The target is a bacterial mRNA interferase, a toxin that cleaves messenger RNA. The site recognized by the binder, an antibody Fv, spans strands, loops and a stretch of helix.

Target sequence: MKMKSDEPAEVRRGDILWINCDPSVGAEPRKTRTCLVVSNDLANRFGQAVTVIPTQRYSAERARRAYMVDLRGPRSDLPSARVANASMIMTYDRSRIAARAGRVSRETLRAVDSALALHLGIEAAREAG

Starting Fv: VH: QVELVQSGAEVKKPGESLKISCKGSGYNFKSSFIGWVRQAPGKGLEWMGEIFPELSNTEYSPSFQGQVTISADKSISTAYLQWSSLKASDTAMYYCARESTSISGLGYWGQGTLVTVSS VL: DIALTQPASVSGSPGQSITISCTGTSSDNGDIYDISWYQQHPGKAPKLMIYEVNKRASGVSNRFSGSKSGNTASLTISGLQAEDEADYYCSSIDDKTDLNVFGGGTKLTVL

Co-folded model of the target and the binder:
């Protein structure tokens, strides 16, 4: 039985999913990796794609790097201690989803939002609006 | 509480196959990484690799790629380390180990399985 | 790729403080890396003592402390006791491969 036949009925912002990232080019994520869903839930419910950022094993060194977000928390459901790379935003077709790996807390998502906004320059755009 | 319980000691001859096990309990086994560490007699610890049981997604250290097989049976919460043809140099203590979700260290270890390969 | 070098042995007398070093490469992006420390008594599984350079794992005595200066991490054991006699390993995550890497280990003898 293949994981695609068991695709989650609902993908939500803050879910951690195993995503088949191959084929990939250059600095793009490779292999099947854990990724954090950052697309909004309207898009997740009705779209054929999901927007994610990849996760890696946590280390203090990684957590100090620009756009890296510590995903640990008492309410987080993680496969191991993880950081997310908010500078590597990717949109994948839902057929690339292999399995669910966990979910982060609302507090963690707020930290992710800040990192995404910084990377994308949104704070400057919001100040102008 | 988290427990990792390994299969018993093994005495084998070169060329024989072997599969040792590590049963995890007290946590969500299929959705957590679990890995293997080798310690040859009188030597240090070596990371062999790990598996995510739900997908059987494995990652090996380069020196162990192609030398062993890491697998899991999520229905019985058990990880395996397997050789198709043992060598004398495979004589070692083997540990399964995992990190918690809150710290980046291997906080949980099995008791170890001694594998002795001799003619 | 990170490699971790430890002295083969250190020794001390009861009540002394001793330090075990762990030196890594700095080739990939600076002097800072994450280090864990493990204690292993003969015939037993390793036990996580220190993580993230200087944080004690649950249940670990405050006689154990960690620090780092440049590419060298240190485990310090104060008030040395006979039960501290064991092998000690440092460990880190290889930044490029995401794999665990262990140091060669240090045998601590309490005289």
């Amino acid at each position: 039985m293949k994981m695609k036949s068991d695709e989650p009925a609902e993908v939500r912002r803050g879910d951690i999913l195993w995503i088949n990232c191959d084929p990939s080019v250059g600095a793009e994520p490779r292999k099947t990796r854990t990724c954090l869903v950052v697309s909004n839930d309207l898009a997740n419910r009705f779209g054929q794609a999901v927007t994610v950022i990849p996760t890696q094993r946590y280390s203090a060194e990684r957590a100090r790097r620009a756009y890296m977000v510590d995903l640990r928390g008492p309410r987080s459901d993680l496969p191991s201690a993880r950081v997310a790379n908010a500078s590597m935003i990717m949109t994948y077709d839902r057929s690339r989803i292999a399995a669910r790996a966990g979910r982060v807390s609302r507090e963690t998502l707020r930290a992710v939002d800040s990192a995404l906004a910084l990377h994308l320059g949104i704070e400057a755009a919001r100040e102008a609006g | 509480q988290v427990e990792l319980v390994q299969s018993g000691a093994e005495v084998k001859k070169p060329g024989e196959s072997l599969k040792i096990s590590c049963k995890g309990s007290g946590y969500n086994f299929k959705s957590s990484f679990i890995g293997w560490v080798r310690q040859a007699p009188g030597k240090g610890l070596e990371w062999m690799g790990e598996i995510f049981p739900e997908l059987s997604n494995t990652e090996y250290s380069p020196s162990f790629q192609g030398q062993v097989t890491i697998s899991a049976d999520k229905s019985i919460s058990t990880a395996y380390l397997q050789w198709s043809s043992l060598k004398a140099s495979d004589t070692a203590m083997y540990y399964c180990a995992r990190e918690s979700t809150s710290i980046s260290g291997l906080g949980y270890w099995g008791q170890g399985t001694l594998v002795t390969v001799s003619s | 790729d990170i490699a971790l070098t430890q002295p083969a042995s250190v020794s001390g007398s009861p009540g002394q403080s001793i330090t075990i070093s762990c030196t890594g490469t700095s080739s990939d992006n600076g002097d800072i890396y994450d280090i864990s420390w493990y204690q292993q008594h003969p015939g037993k599984a390793p036990k996580l003592m220190i993580y993230e350079v200087n944080k004690r794992a649950s249940g670990v005595s405050n006689r154990f402390s960690g620090s780092k200066s440049g590419n060298t991490a240190s485990l310090t054991i104060s008030g040395l006791q006979a039960e501290d006699e064991a092998d000690y390993y440092c460990s880190s995550i290889d930044d490029k491969t995401d794999l665990n890497v262990f140091g060669g280990g240090t045998k601590l003898t309490v005289l």

All structures and binding outcomes here come from prediction rather than measurement. Binder residues carry H: or L: for the heavy or light chain, and unprefixed residues belong to the target. Numbering is sequential along each chain, not an antibody scheme.

In the starting model, H:Phe33, H:Phe52 and H:Leu55 cover a nonpolar patch around target Trp18, Pro79 and Ala99. Acidic residues of CDR-H3 and the light chain pair with target Arg57, Arg62, Arg65 and Arg72. Each trial modifies the parent, the best design so far.

## Trial 1: H:32 and H:99

Introducing H:Ser32Trp/H:Glu99Asp is predicted to lower binding sharply, so the parent stays. In the parent, H:Ser32 grazes Pro79 and H:Glu99 forms a salt bridge with Arg57. The variant cannot be placed reliably on the target, leaving its contacts unknown. Tryptophan may be too bulky, or aspartate too short to reach Arg57, but the pair cannot separate these explanations.

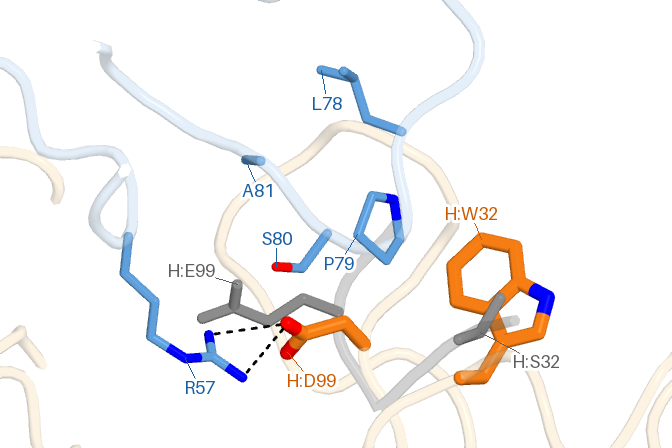
H:Ser32Trp/H:Glu99Asp near target Arg57 and Leu78 to Ala81, with old side chains gray, new ones orange and target residues blue. Here and below, any dashes link polar atoms that lie close in one sampled model; the text counts only contacts that most of the models share.

## Trial 2: H:31

Predicted binding after H:Ser31Lys is better than the parent's, and the substitution is kept. This CDR-H1 serine only brushes Pro79 and Ala101, whereas the longer lysine hydrogen-bonds to the Arg100 backbone, a plausible source of the gain. Elsewhere, H:Glu50 gains a salt bridge with Arg57 and H:Phe52 leaves Ala101.

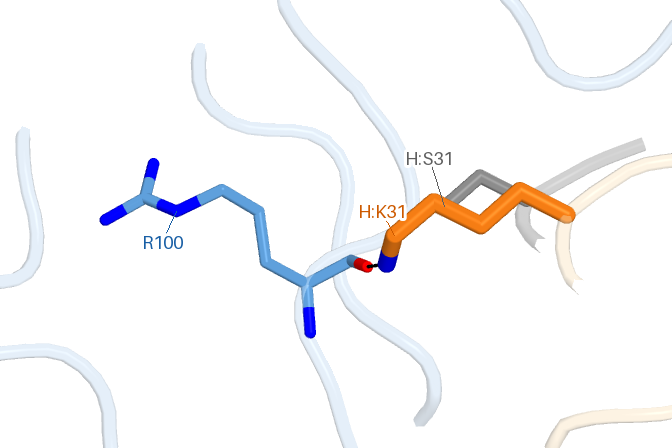
H:Ser31Lys beside target Arg100.

## Trial 3: H:52

Binding is modelled for H:Phe52Tyr, which helps and is carried forward. Both rings rest against Trp18 and Pro79 from CDR-H2, so the local contacts do not explain why the added hydroxyl helps. Farther away, L:Asp31 gains a salt bridge with Arg65, while L:Tyr33 loses contact with Glu61.

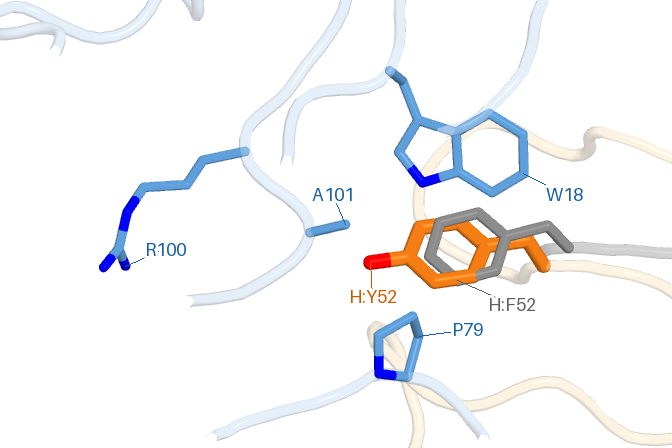
H:Phe52Tyr with target Trp18, Pro79, Arg100 and Ala101.

## Trial 4: H:32 and H:55

Introducing H:Ser32Val/H:Leu55Gly is expected to weaken binding greatly, and both are dropped. Valine, like serine, hardly meets Pro79. Glycine removes the leucine side chain that covers Trp18, Ala98 and Ala99, and the bond from H:Lys31 to Arg100 also disappears. Lost hydrophobic contact is a likely cause, although valine may contribute.

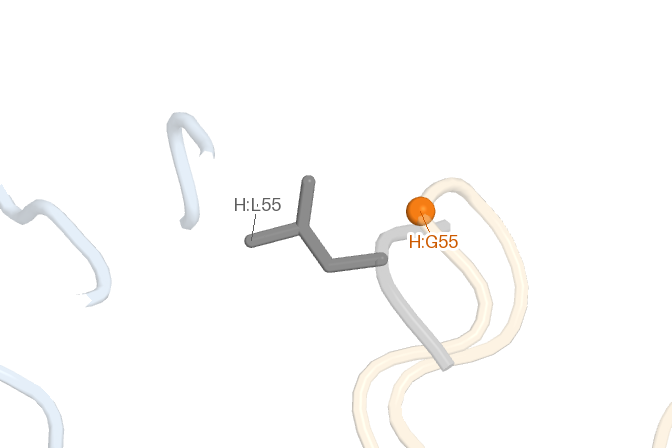
H:Leu55Gly, with the old binder laid onto the new pose and no target residue close enough to draw.

## Trial 5: L:99

After L:Leu99Ile, predicted binding is on par with that of the parent, which is retained. The CDR-L3 leucine skims Arg57, and isoleucine makes no lasting target contact. The bridge from L:Asp31 to Arg65 and the packing of H:Glu99 against Arg57 are lost without evident cost.

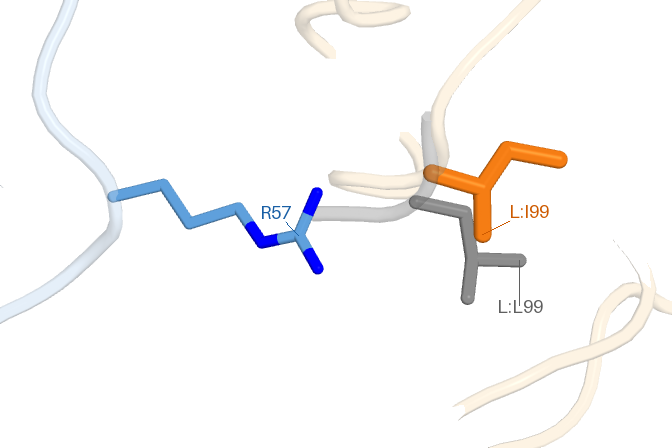
L:Leu99Ile near target Arg57.

## Trial 6: L:32 and L:100

Binding is computed for L:Ile32Gly/L:Asn100Phe, which improves it and gives a new parent. Position L:32 remains at the fringe of Glu61. L:Asn100 has little contact with Arg57 by this stage, while phenylalanine lies against it. Aromatic rings pair well with arginine's flat, charged end, which may explain the gain, though neither substitution is tested alone.

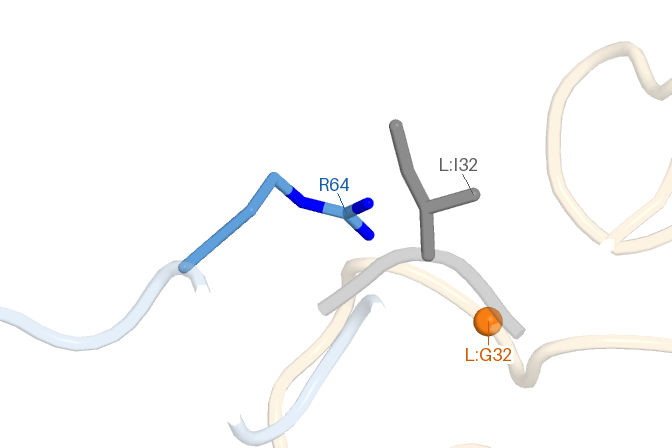
L:Ile32Gly near target Arg64.

## Trial 7: H:57 and H:103

Introducing H:Asn57Phe/H:Ile103Leu lowers predicted binding, so the parent stands. Phenylalanine keeps asparagine's contact with Trp18 and adds Thr32 and Ala98, but H:Leu55 loses Ala98. In CDR-H3, leucine keeps a faint contact with Ala81 and gives up one with Arg72. The new ring may be competing with its neighbor for the same surface.

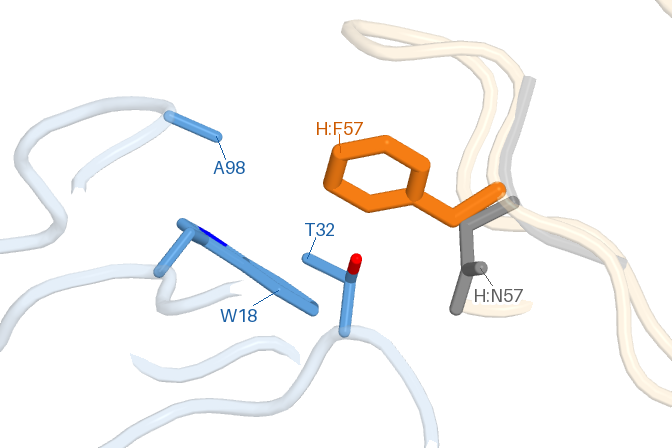
H:Asn57Phe with target Trp18, Thr32 and Ala98.

## Trial 8: H:52 and L:93

Modelled binding after H:Tyr52Arg/L:Ile93Leu is far worse than the parent's, and the pair is discarded. Position H:52 still meets Trp18 and L:93 still meets Arg57, but H:Lys31 loses its bond to Arg100. A charged, flexible arginine is plausibly a poor replacement for a ring on this nonpolar patch, though leucine may share the blame.

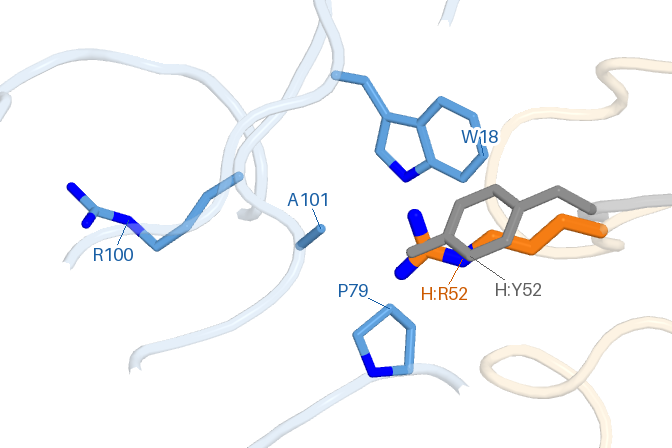
H:Tyr52Arg with target Trp18, Pro79, Arg100 and Ala101.

## Trial 9: L:32 and L:93

Binding is modelled for L:Gly32Lys/L:Ile93Trp, which hurts it, leaving the parent unchanged. Lysine makes fuller contact with Glu61 than glycine does, and tryptophan takes isoleucine's place against Arg57. L:Asp98 gains a salt bridge with Arg57, but H:Glu99 stops packing against Arg57 and Ser80, and H:Asn57 leaves Trp18. The large indole may disturb the fit around Arg57.

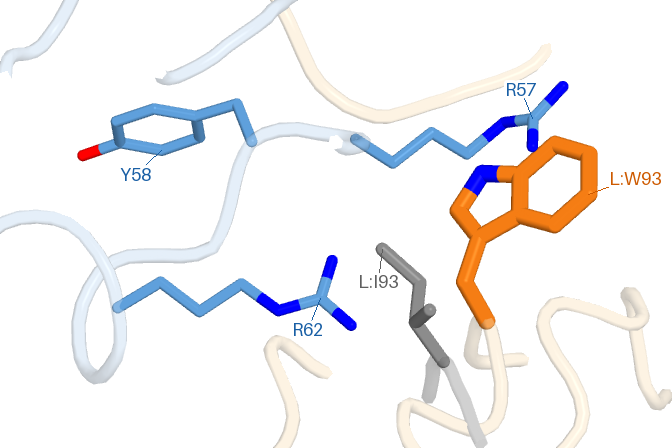
L:Ile93Trp with target Arg57, Tyr58 and Arg62.

## Trial 10: H:54, H:102 and H:104

Introducing H:Glu54Arg/H:Ser102Ile/H:Ser104Pro is predicted to raise binding, and all three join the parent. Where glutamate merely approaches Ala99 and Arg100, arginine forms a salt bridge with Asp6 and takes over the bond to the Arg100 backbone. H:Lys31 now pairs with Asp77, and H:Phe33 gains a backbone-to-backbone hydrogen bond with Pro79.

In CDR-H3, H:102 bonds to Arg72 through its own backbone, which isoleucine preserves. Proline at H:104 stays against Tyr58 but gives up serine's hydrogen bond, perhaps compensating by stiffening the loop. The gain cannot be assigned to one substitution.

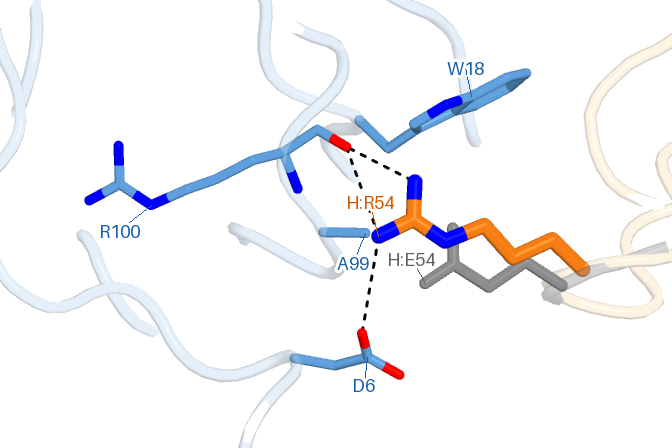
H:Glu54Arg with target Asp6, Trp18, Ala99 and Arg100.

## Trial 11: H:31, H:55 and H:100

After H:Lys31His/H:Leu55Trp/H:Ser100Asn, computed binding falls far below the parent's, and none is kept. Histidine loses the Asp77 salt bridge, and the backbone bond to Ala81 shifts from H:100 to H:Thr101. Tryptophan adds Thr32 and Ala98 to leucine's contacts, but H:Phe33 loses Trp18 and its bond to Pro79, while H:Arg54 releases Arg100. As in trial 7, a larger side chain may be gaining surface at its neighbors' expense.

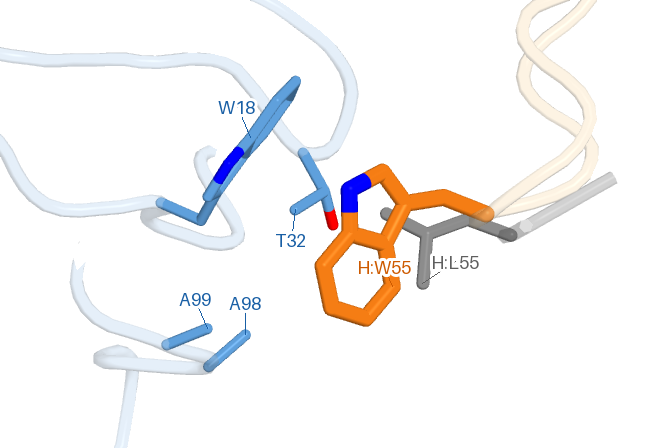
H:Leu55Trp with target Trp18, Thr32, Ala98 and Ala99, the old binder laid onto the new pose.

## Trial 12: H:52

Binding is computed for the reversion H:Tyr52Phe, which weakens it, so tyrosine stays. Both rings again contact Trp18 and Pro79. This agrees with trial 3 in a different background: the predictions prefer the hydroxyl, though no target contact explains why.

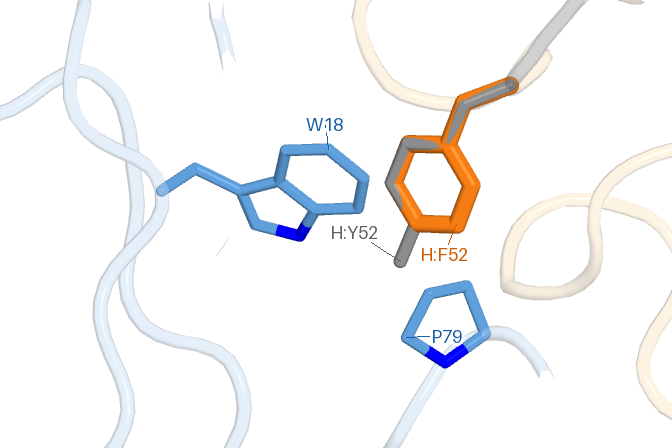
H:Tyr52Phe with target Trp18 and Pro79.

## Trial 13: H:52

Introducing H:Tyr52Trp is expected to lower binding, and the parent is retained. Tryptophan keeps Trp18 but loses Pro79, and nearby H:Asn57 loses its hydrogen bond and packing with Thr32. A new salt bridge from L:Asp98 to Arg82 evidently does not compensate. Ring size and shape seem to matter here, beyond simply being aromatic.

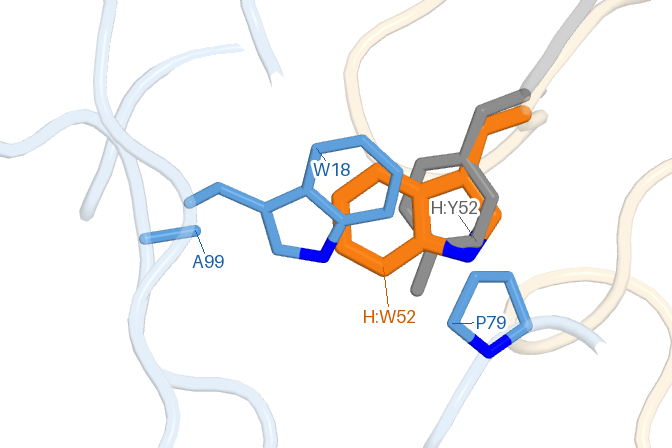
H:Tyr52Trp with target Trp18, Pro79 and Ala99.

## Trial 14: H:31 and L:31

Predicted binding after H:Lys31Asn/L:Asp31Gly roughly matches the parent's, and the pair is not adopted. Asparagine gives up the Asp77 salt bridge and only grazes that loop, while glycine removes a negative charge close to Glu61. A lost attraction and a relieved repulsion may cancel, or both may be minor.

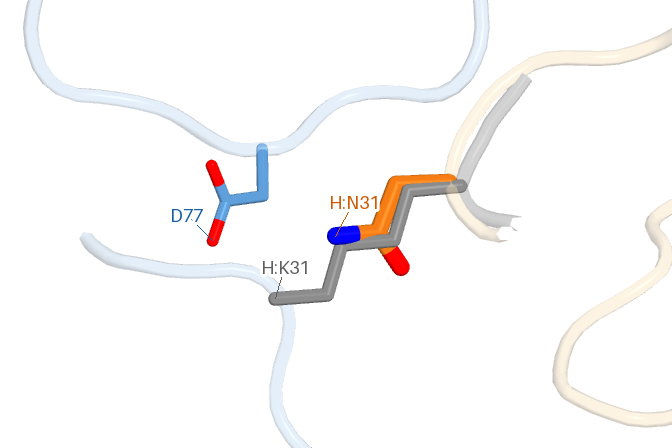
H:Lys31Asn beside target Asp77.

## Trial 15: H:54

Binding is modelled for H:Arg54Asp, which neither helps nor hurts, so arginine remains. Aspartate replaces the Asp6 salt bridge with a like-charge approach, but hydrogen-bonds to Ser5. Meanwhile, H:Lys31 leaves Asp77 and takes back the Arg100 backbone bond. This exchange of partners may explain why a charge reversal is tolerated.

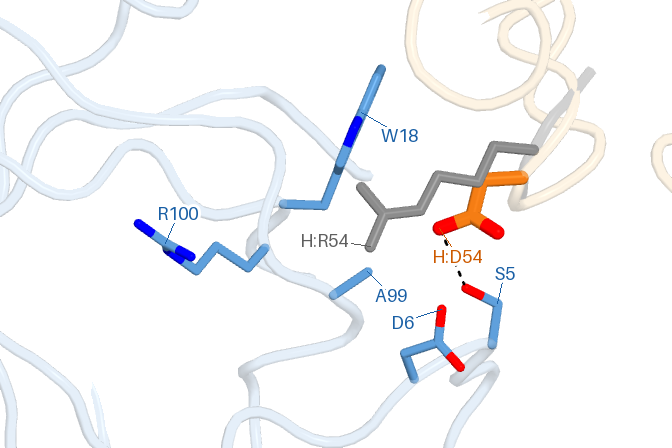
H:Arg54Asp with target Ser5, Asp6, Trp18, Ala99 and Arg100.

## What this target wants

The best design is the one from trial 10, predicted to bind far better than the start and with a confidently modelled interface. It carries H:Ser31Lys/H:Phe52Tyr/H:Glu54Arg/H:Ser102Ile/H:Ser104Pro and L:Ile32Gly/L:Asn100Phe.

Final Fv: VH: QVELVQSGAEVKKPGESLKISCKGSGYNFKKSFIGWVRQAPGKGLEWMGEIYPRLSNTEYSPSFQGQVTISADKSISTAYLQWSSLKASDTAMYYCARESTIIPGLGYWGQGTLVTVSS VL: DIALTQPASVSGSPGQSITISCTGTSSDNGDGYDISWYQQHPGKAPKLMIYEVNKRASGVSNRFSGSKSGNTASLTISGLQAEDEADYYCSSIDDKTDLFVFGGGTKLTVL

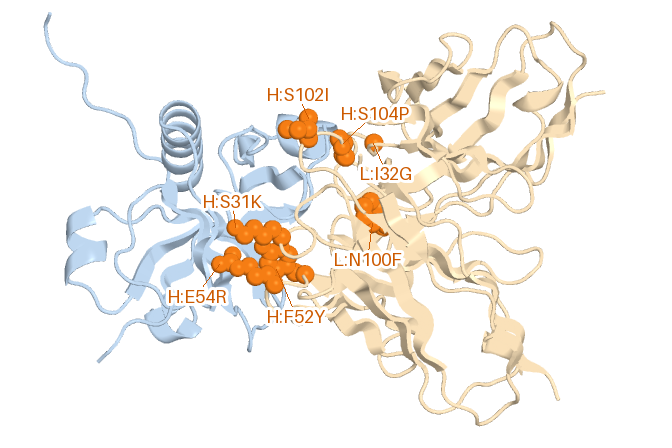
The final complex, with the target pale blue, the binder pale orange and side chains that differ from the start as orange spheres.

Around Trp18 and Pro79, the predictions favor a closely fitted cover of H:Phe33, H:Tyr52 and H:Leu55. Tyrosine at H:52 is the best-supported choice, beating phenylalanine and tryptophan in single substitutions. They also favor a long hydrogen-bond donor reaching the Arg100 backbone from either H:31 or H:54. The salt bridges to Asp6 and Asp77 appear replaceable.

On the arginine-rich side, the favored design is acidic: H:Glu50 and H:Glu99 pair with Arg57, L:Asp95 with Arg62 and Arg65, L:Asp98 with Arg62, and L:Glu52 with Arg72. Most of these are never varied, so their support is structural. L:Ile93 and L:Phe100 add nonpolar packing against Arg57.

The predictions discourage designs with glycine at H:55, arginine at H:52, a shorter acid at H:99, or extra bulk at H:32, H:55, H:57 or L:93, although each of these comes from a combined trial. A new contact is best judged together with what its neighbors lose.